Target, a response regulator receiver from Bacillaceae: MKKIQSFVMTEEEMRTLSNSLEYAWKNDNTLDQLERQKVKILLRDLQSQLPAEPCAISNTLTYSEHKIFTLLLKGVTNIEIAKILYISANTVKSHTKSIYNKLGVENRVDLIIKYKNVEGL

Starting minibinder, 88 residues: QPPLFPGGFGFRNYFVDGVVLPVPASMSEKEVQRIVNDPKRHRAAVEASLEISQLLLRILEKRGKPAAKLARSTRRMIRGRKRWLAAN

This is the structural model for those sequences.
Amino acid sequence: MKKIQSFVMTEEEMRTLSNSLEYAWKNDNTLDQLERQKVKILLRDLQSQLPAEPCAISNTLTYSEHKIFTLLLKGVTNIEIAKILYISANTVKSHTKSIYNKLGVENRVDLIIKYKNVEGL
Amino acid sequence: QPPLFPGGFGFRNYFVDGVVLPVPASMSEKEVQRIVNDPKRHRAAVEASLEISQLLLRILEKRGKPAAKLARSTRRMIRGRKRWLAAN
């Protein structure tokens, strides 16, 4: 009976592979149809397993945006955010759009999914 | 040799006969054991893993410096699989 021992790629290796597959998907015209299918499947699997990239959120977001970002993660509505921070609802909406753009997400659900494991934020 | 592979969706790596064998993560350890104990199935799995790794190496080599470490690791795994296939 042959001995088997399982092991996994490091997070660094998975991110390198994911970035390389994404680059090939977008830019590599030499991949045939079967190869492109394999790349897409692998990319989906890797991205579903990777935690949100730990970015320097404090270096990306302004102080005001950071406060709003924290409340968005907690599920606080825009109206309640406006009340908590003593700003208009339109200001909250503007900051929320800026946060989405800076963090590469489209909406609150995407934001929460991407950052749900970020401690204390 | 790379460290732990995350569970869940995708692939899990096994070290068998000095060779890295990636299998679907949904495959149980008992199923992996049955495959590697059958010479024909073990050989077929190594052949399939070689094909995938050669595609990955092409992609990694085109990326250049950012993927150089992973490309070297992938190259070593490919050499191991080829050596195993020649002996089995």

The site spans the target's extended N-terminal segment and the helices that follow. A binder strand pairs with that segment, while binder helices lie alongside both parts. All structures and binding effects here are predictions from modelled interfaces, not measurements. Each variant makes swaps in the template, the best binder so far.

Problem: If the template acquires valine 20 to alanine, histidine 42 to tyrosine and arginine 58 to lysine, which way does binding move?

Solution: Probably nowhere, so the template stays. Lys58 preserves the salt bridge to target Glu35. Ala20 loses target Phe7 and Tyr42 only grazes target Lys2, but new contacts from binder Phe9 and Phe11 may compensate.

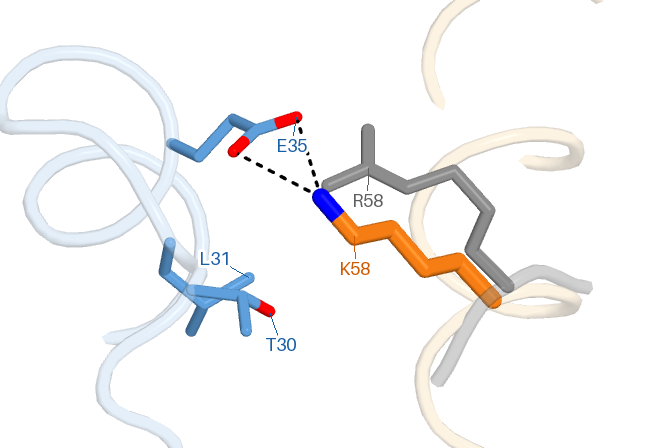
Arginine 58 to lysine near target Thr30, Leu31 and Glu35, with the old side chain gray, the new orange and the target blue. Throughout, dashed lines are the polar contacts of just the one model drawn; the text goes by what most predictions agree on, which may be fewer bonds.

Problem: Characterise the effect of asparagine 13 to leucine, asparagine 37 to aspartate and leucine 56 to isoleucine.

Solution: Predicted binding improves, and this becomes the template. Strand residue 13 keeps its backbone hydrogen bond to target Phe7, and residue 37 still holds target Met1 and Lys2. In the second helix, Ile56 packs against target Leu42, which leucine only brushed. That snugger fit may help, but no swap is isolated.

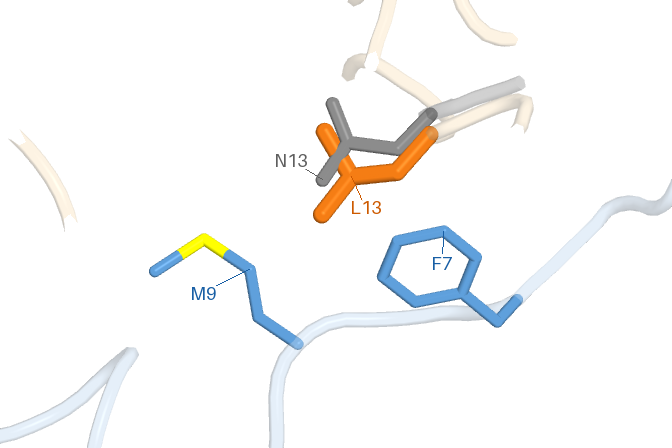
Asparagine 13 to leucine beside target Phe7 and Met9.

Problem: True or false: proline 6 to glutamine, aspartate 37 to tryptophan and histidine 42 to aspartate weaken the binder.

Solution: True, as modelled. Loop position 6 makes no lasting contact either way. Trp37 and Asp42 both release target Lys2, Trp37 also loses target Met1, and the pose shifts. Losing this hold on the N-terminus plausibly explains the decline.

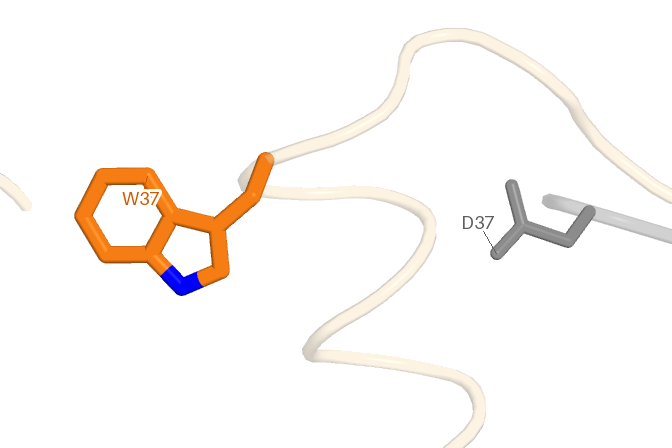
Aspartate 37 to tryptophan, with the old binder laid onto the new pose and no target residue close enough to draw.

Problem: Will phenylalanine 15 to lysine let the binder engage more strongly?

Solution: No, predicted binding is about the same, and the swap is set aside. This strand residue bonds to target Gln5 through its backbone, which either amino acid can supply.

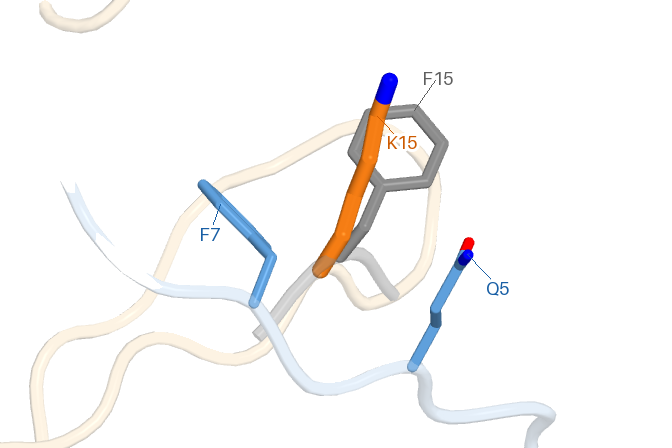
Phenylalanine 15 to lysine near target Gln5 and Phe7.

Problem: Report the expected outcome of phenylalanine 5 to isoleucine, proline 6 to aspartate and leucine 55 to lysine.

Solution: Likely severely impaired, with no reliable pose. In the template, loop residue Phe5 rests on target Ile41, and helical Leu55 on target Glu35 and Lys38. A lysine might repel Lys38, though the swaps cannot be separated.

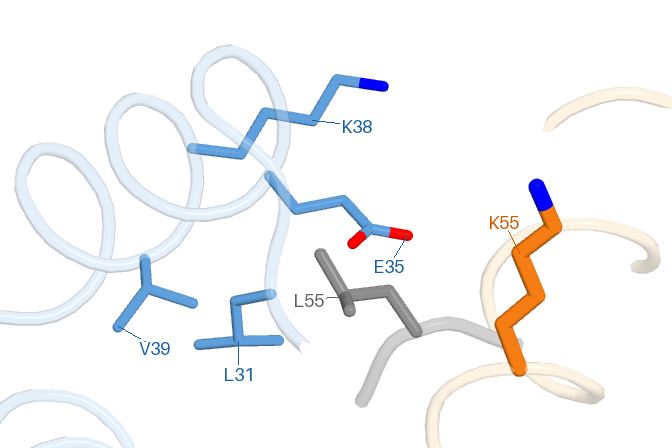
Leucine 55 to lysine, laid onto the earlier pose, near target Leu31, Glu35, Lys38 and Val39.

Problem: Suppose the template gains phenylalanine 9 to lysine, phenylalanine 15 to lysine, aspartate 17 to glutamate and arginine 41 to glycine. Where does binding go?

Solution: Upward, most likely, and all four carry forward. Lys9 gives up faint contacts with target Asp45 and Gln49, Lys15 keeps its backbone bond, and position 41 stays off the interface. Loop residue Glu17 lies against target Lys2 without aspartate's salt bridge. These contacts do not explain the gain.

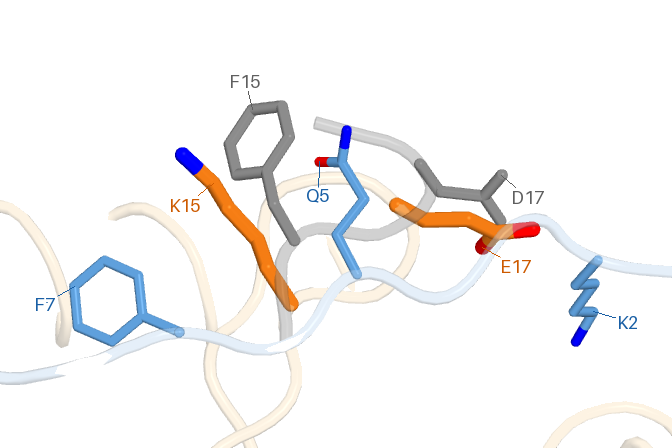
Phenylalanine 15 to lysine and aspartate 17 to glutamate, with target Lys2, Gln5 and Phe7.

Problem: How would you characterise glutamate 17 to histidine?

Solution: Very unfavourable for predicted binding. His17 leaves target Lys2, and binder contacts with target Met1, Ile4 and Phe7 also lapse. A negative charge near that lysine may steady the whole segment.

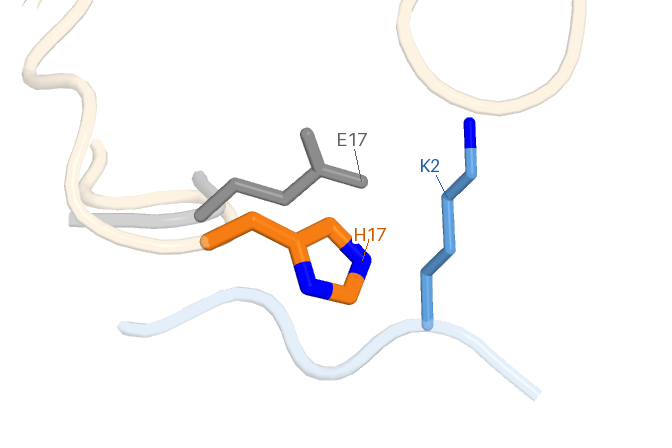
Glutamate 17 to histidine near target Lys2.

Problem: True or false: glutamate 17 to arginine, isoleucine 56 to methionine and leucine 60 to arginine make a weaker binder.

Solution: True, predicted binding falls sharply, and no dependable pose emerges. Arg17 would bring positive charge to target Lys2. Ile56 had packed against target Leu17 and Leu42, while Leu60 skimmed target Leu17 and Ser20. Any of the three could contribute.

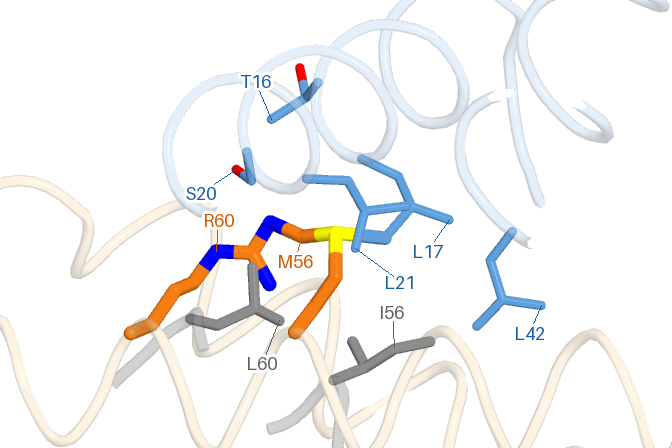
Isoleucine 56 to methionine and leucine 60 to arginine, with target Thr16, Leu17, Ser20, Leu21 and Leu42.

Problem: Does returning leucine 13 to asparagine strengthen engagement?

Solution: No, modelled binding hardly changes, so leucine stays. Asn13 loses target Met9 but keeps both the backbone bond and packing with target Phe7. The Met9 contact appears dispensable here.

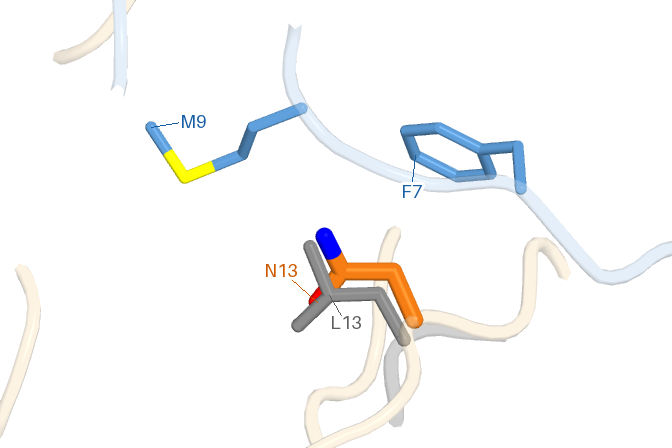
Leucine 13 to asparagine beside target Phe7 and Met9.

Problem: What is the expected outcome of leucine 55 to alanine?

Solution: Likely far weaker than the template, with no trustworthy pose. Leucine probably covers the hydrocarbon stems of target Glu35 and Lys38, which alanine is too short to do. The earlier lysine variant also fits a need for nonpolar bulk.

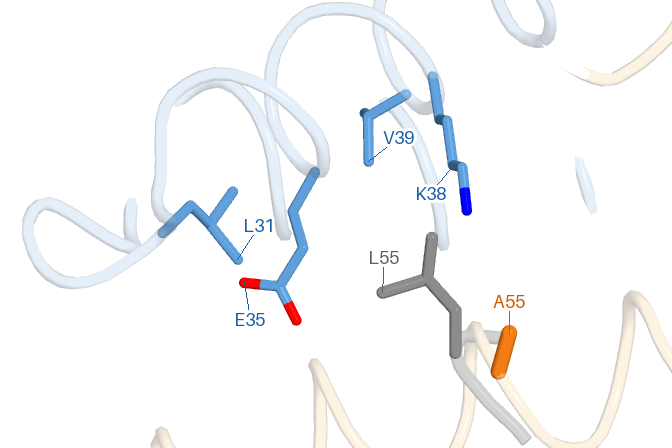
Leucine 55 to alanine near target Leu31, Glu35, Lys38 and Val39.

Problem: If the template acquires isoleucine 52 to threonine, which way does binding move?

Solution: Most likely upward, giving a new template. Helical Thr52 settles against target Leu42, which isoleucine scarcely reached. The backbone of binder Gly8, Lys9 and Gly10 gains hydrogen bonds to target Asp45 and Ser48. The smaller side chain may permit closer seating.

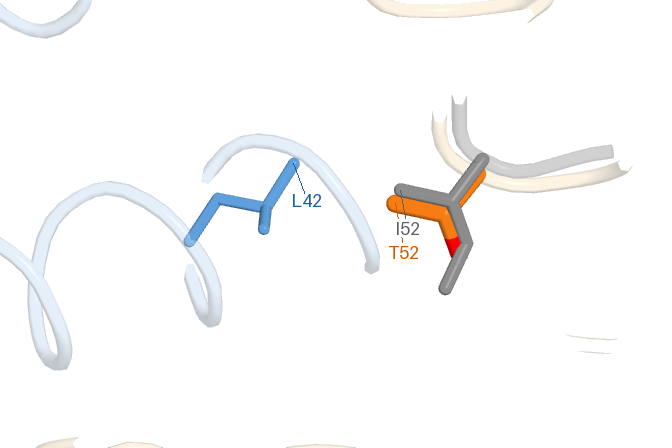
Isoleucine 52 to threonine beside target Leu42.

Problem: Characterise the effect of lysine 9 to glutamate.

Solution: Neutral in the prediction, so lysine stays. This loop residue bonds to target Asp45 through its backbone, which may be why charge reversal is tolerated. Binder Gly8 loses its bond, while binder Leu4 and Phe5 gain contacts.

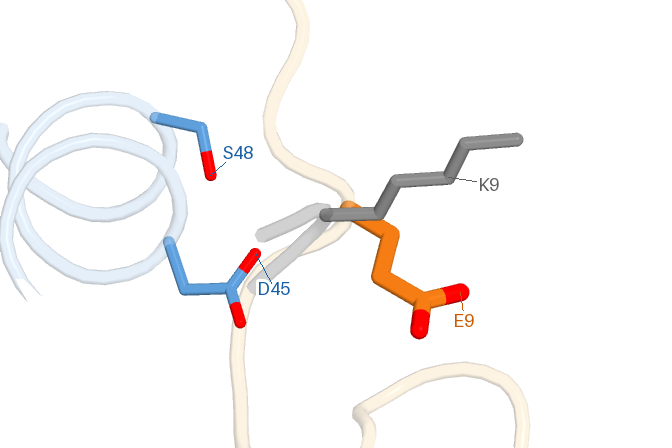
Lysine 9 to glutamate near target Asp45 and Ser48, with the old binder laid onto the new pose.

Problem: True or false: glutamate 17 to alanine weakens the binder.

Solution: True, the predicted loss is large. Ala17 no longer touches target Lys2, and the binder's loop bonds to target Asp45 disappear. As with histidine, removing the acid seems to unsettle more than one contact.

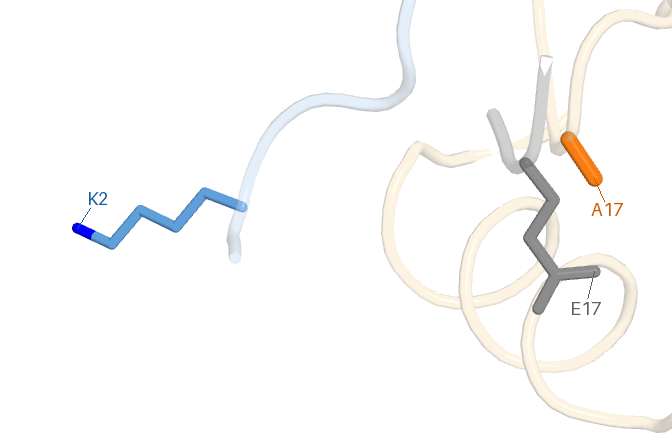
Glutamate 17 to alanine near target Lys2.

Problem: Will leucine 13 to isoleucine, aspartate 37 to glutamate and glutamate 51 to aspartate tighten binding?

Solution: No, it is expected to stay level, and the template stands. Ile13 matches leucine's contacts, and Glu37 adds packing on target Lys2. The shorter Asp51 loses the salt bridge to target Lys38, which is either minor or offset.

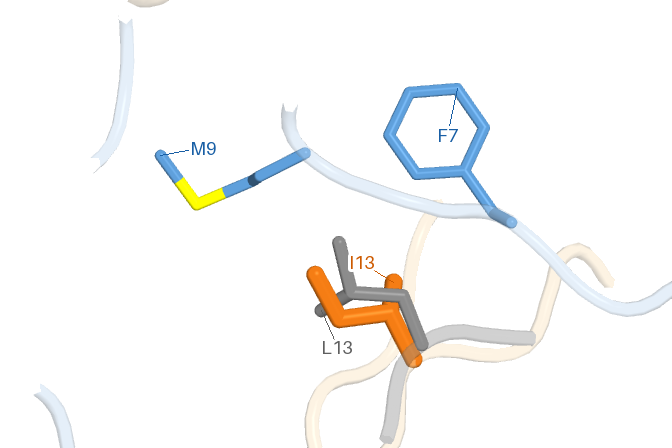
Leucine 13 to isoleucine beside target Phe7 and Met9.

Problem: Report the expected outcome of phenylalanine 11 to tryptophan, tyrosine 14 to glutamine, leucine 60 to alanine and alanine 67 to serine.

Solution: Likely impaired. On the strand, Trp11 keeps target Asp45 but loses target Leu46 and Gln49, while Gln14 retains target Ile4. Ala60 loses its light contacts, and Ser67 gains a hydrogen bond to target Ser20. The loop bonds at binder residues 8 to 10 break, perhaps because of the larger ring next door, though no swap is isolated.

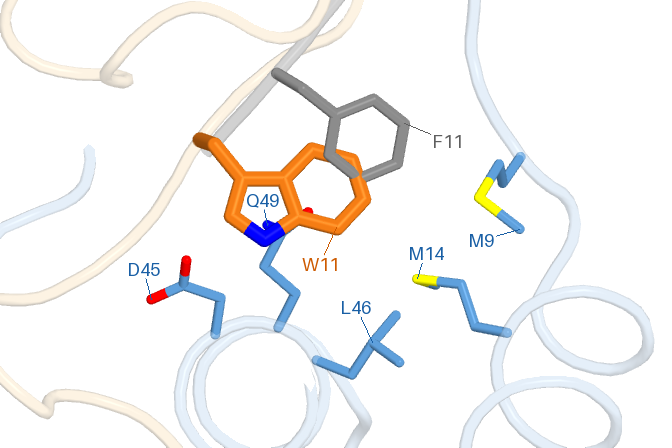
Phenylalanine 11 to tryptophan among target Met9, Met14, Asp45, Leu46 and Gln49.

Problem: With leucine 13 to glutamine, where does binding go?

Solution: Downward, most likely. Gln13 keeps target Phe7 but loses target Met9, and binder loop bonds to target Asp45 and Ser48 lapse. Asparagine was tolerated in an earlier template, so polarity alone is an unlikely cause; the extra length may matter.

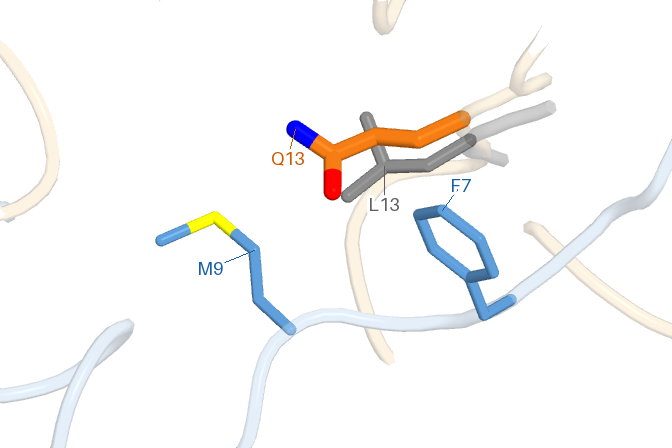
Leucine 13 to glutamine beside target Phe7 and Met9.

Problem: Characterise the effect of leucine 13 to tyrosine.

Solution: Strongly unfavourable, as computed. Tyr13 retains target Phe7 and Met9, yet binder residues 8 to 10 lose their bonds to target Asp45. The bulky ring may displace that loop.

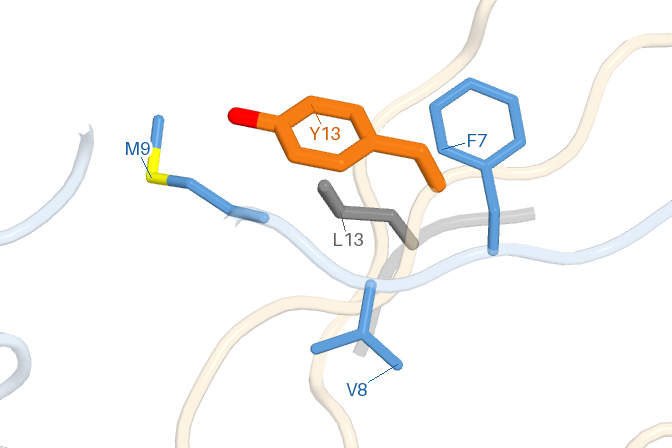
Leucine 13 to tyrosine near target Phe7, Val8 and Met9.

The best design is the Thr52 variant, predicted to bind far better than the start: QPPLFPGGKGFRLYKVEGVVLPVPASMSEKEVQRIVDDPKGHRAAVEASLETSQLILRILEKRGKPAAKLARSTRRMIRGRKRWLAAN

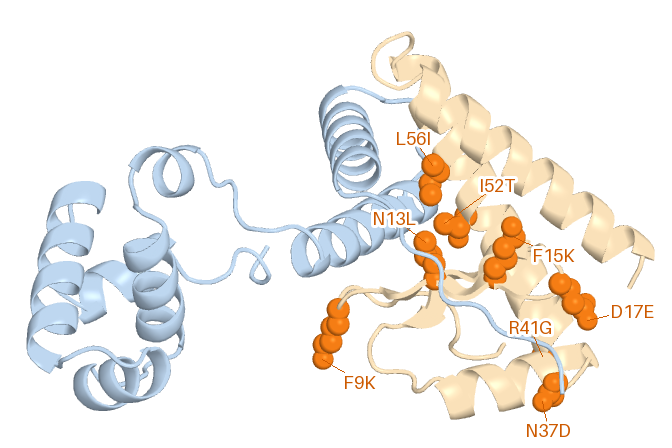
The final complex, target pale blue and binder pale orange, with side chains that differ from the start as orange spheres.

The predictions favor a binder that holds both the target's N-terminal segment and its helices. Binder residues 13 and 15 pair by backbone with target Phe7 and Gln5. Position 15 accepts phenylalanine or lysine, while 13 suits compact leucine, isoleucine or asparagine. Around target Lys2, the favored arrangement is an acid at 17, supported by aspartate or glutamate at 37 and histidine at 42.

Against the target's helices, the models favor Leu55 over target Glu35 and Lys38, Thr52 and Ile56 on target Leu42, and a positive residue at 58 facing target Glu35. They also favor keeping Phe11 and the preceding loop's backbone bonds to target Asp45 and Ser48. Avoid removing the acid at 17, shrinking Leu55, or placing glutamine or tyrosine at 13, and be wary of tryptophan at 11 or 37.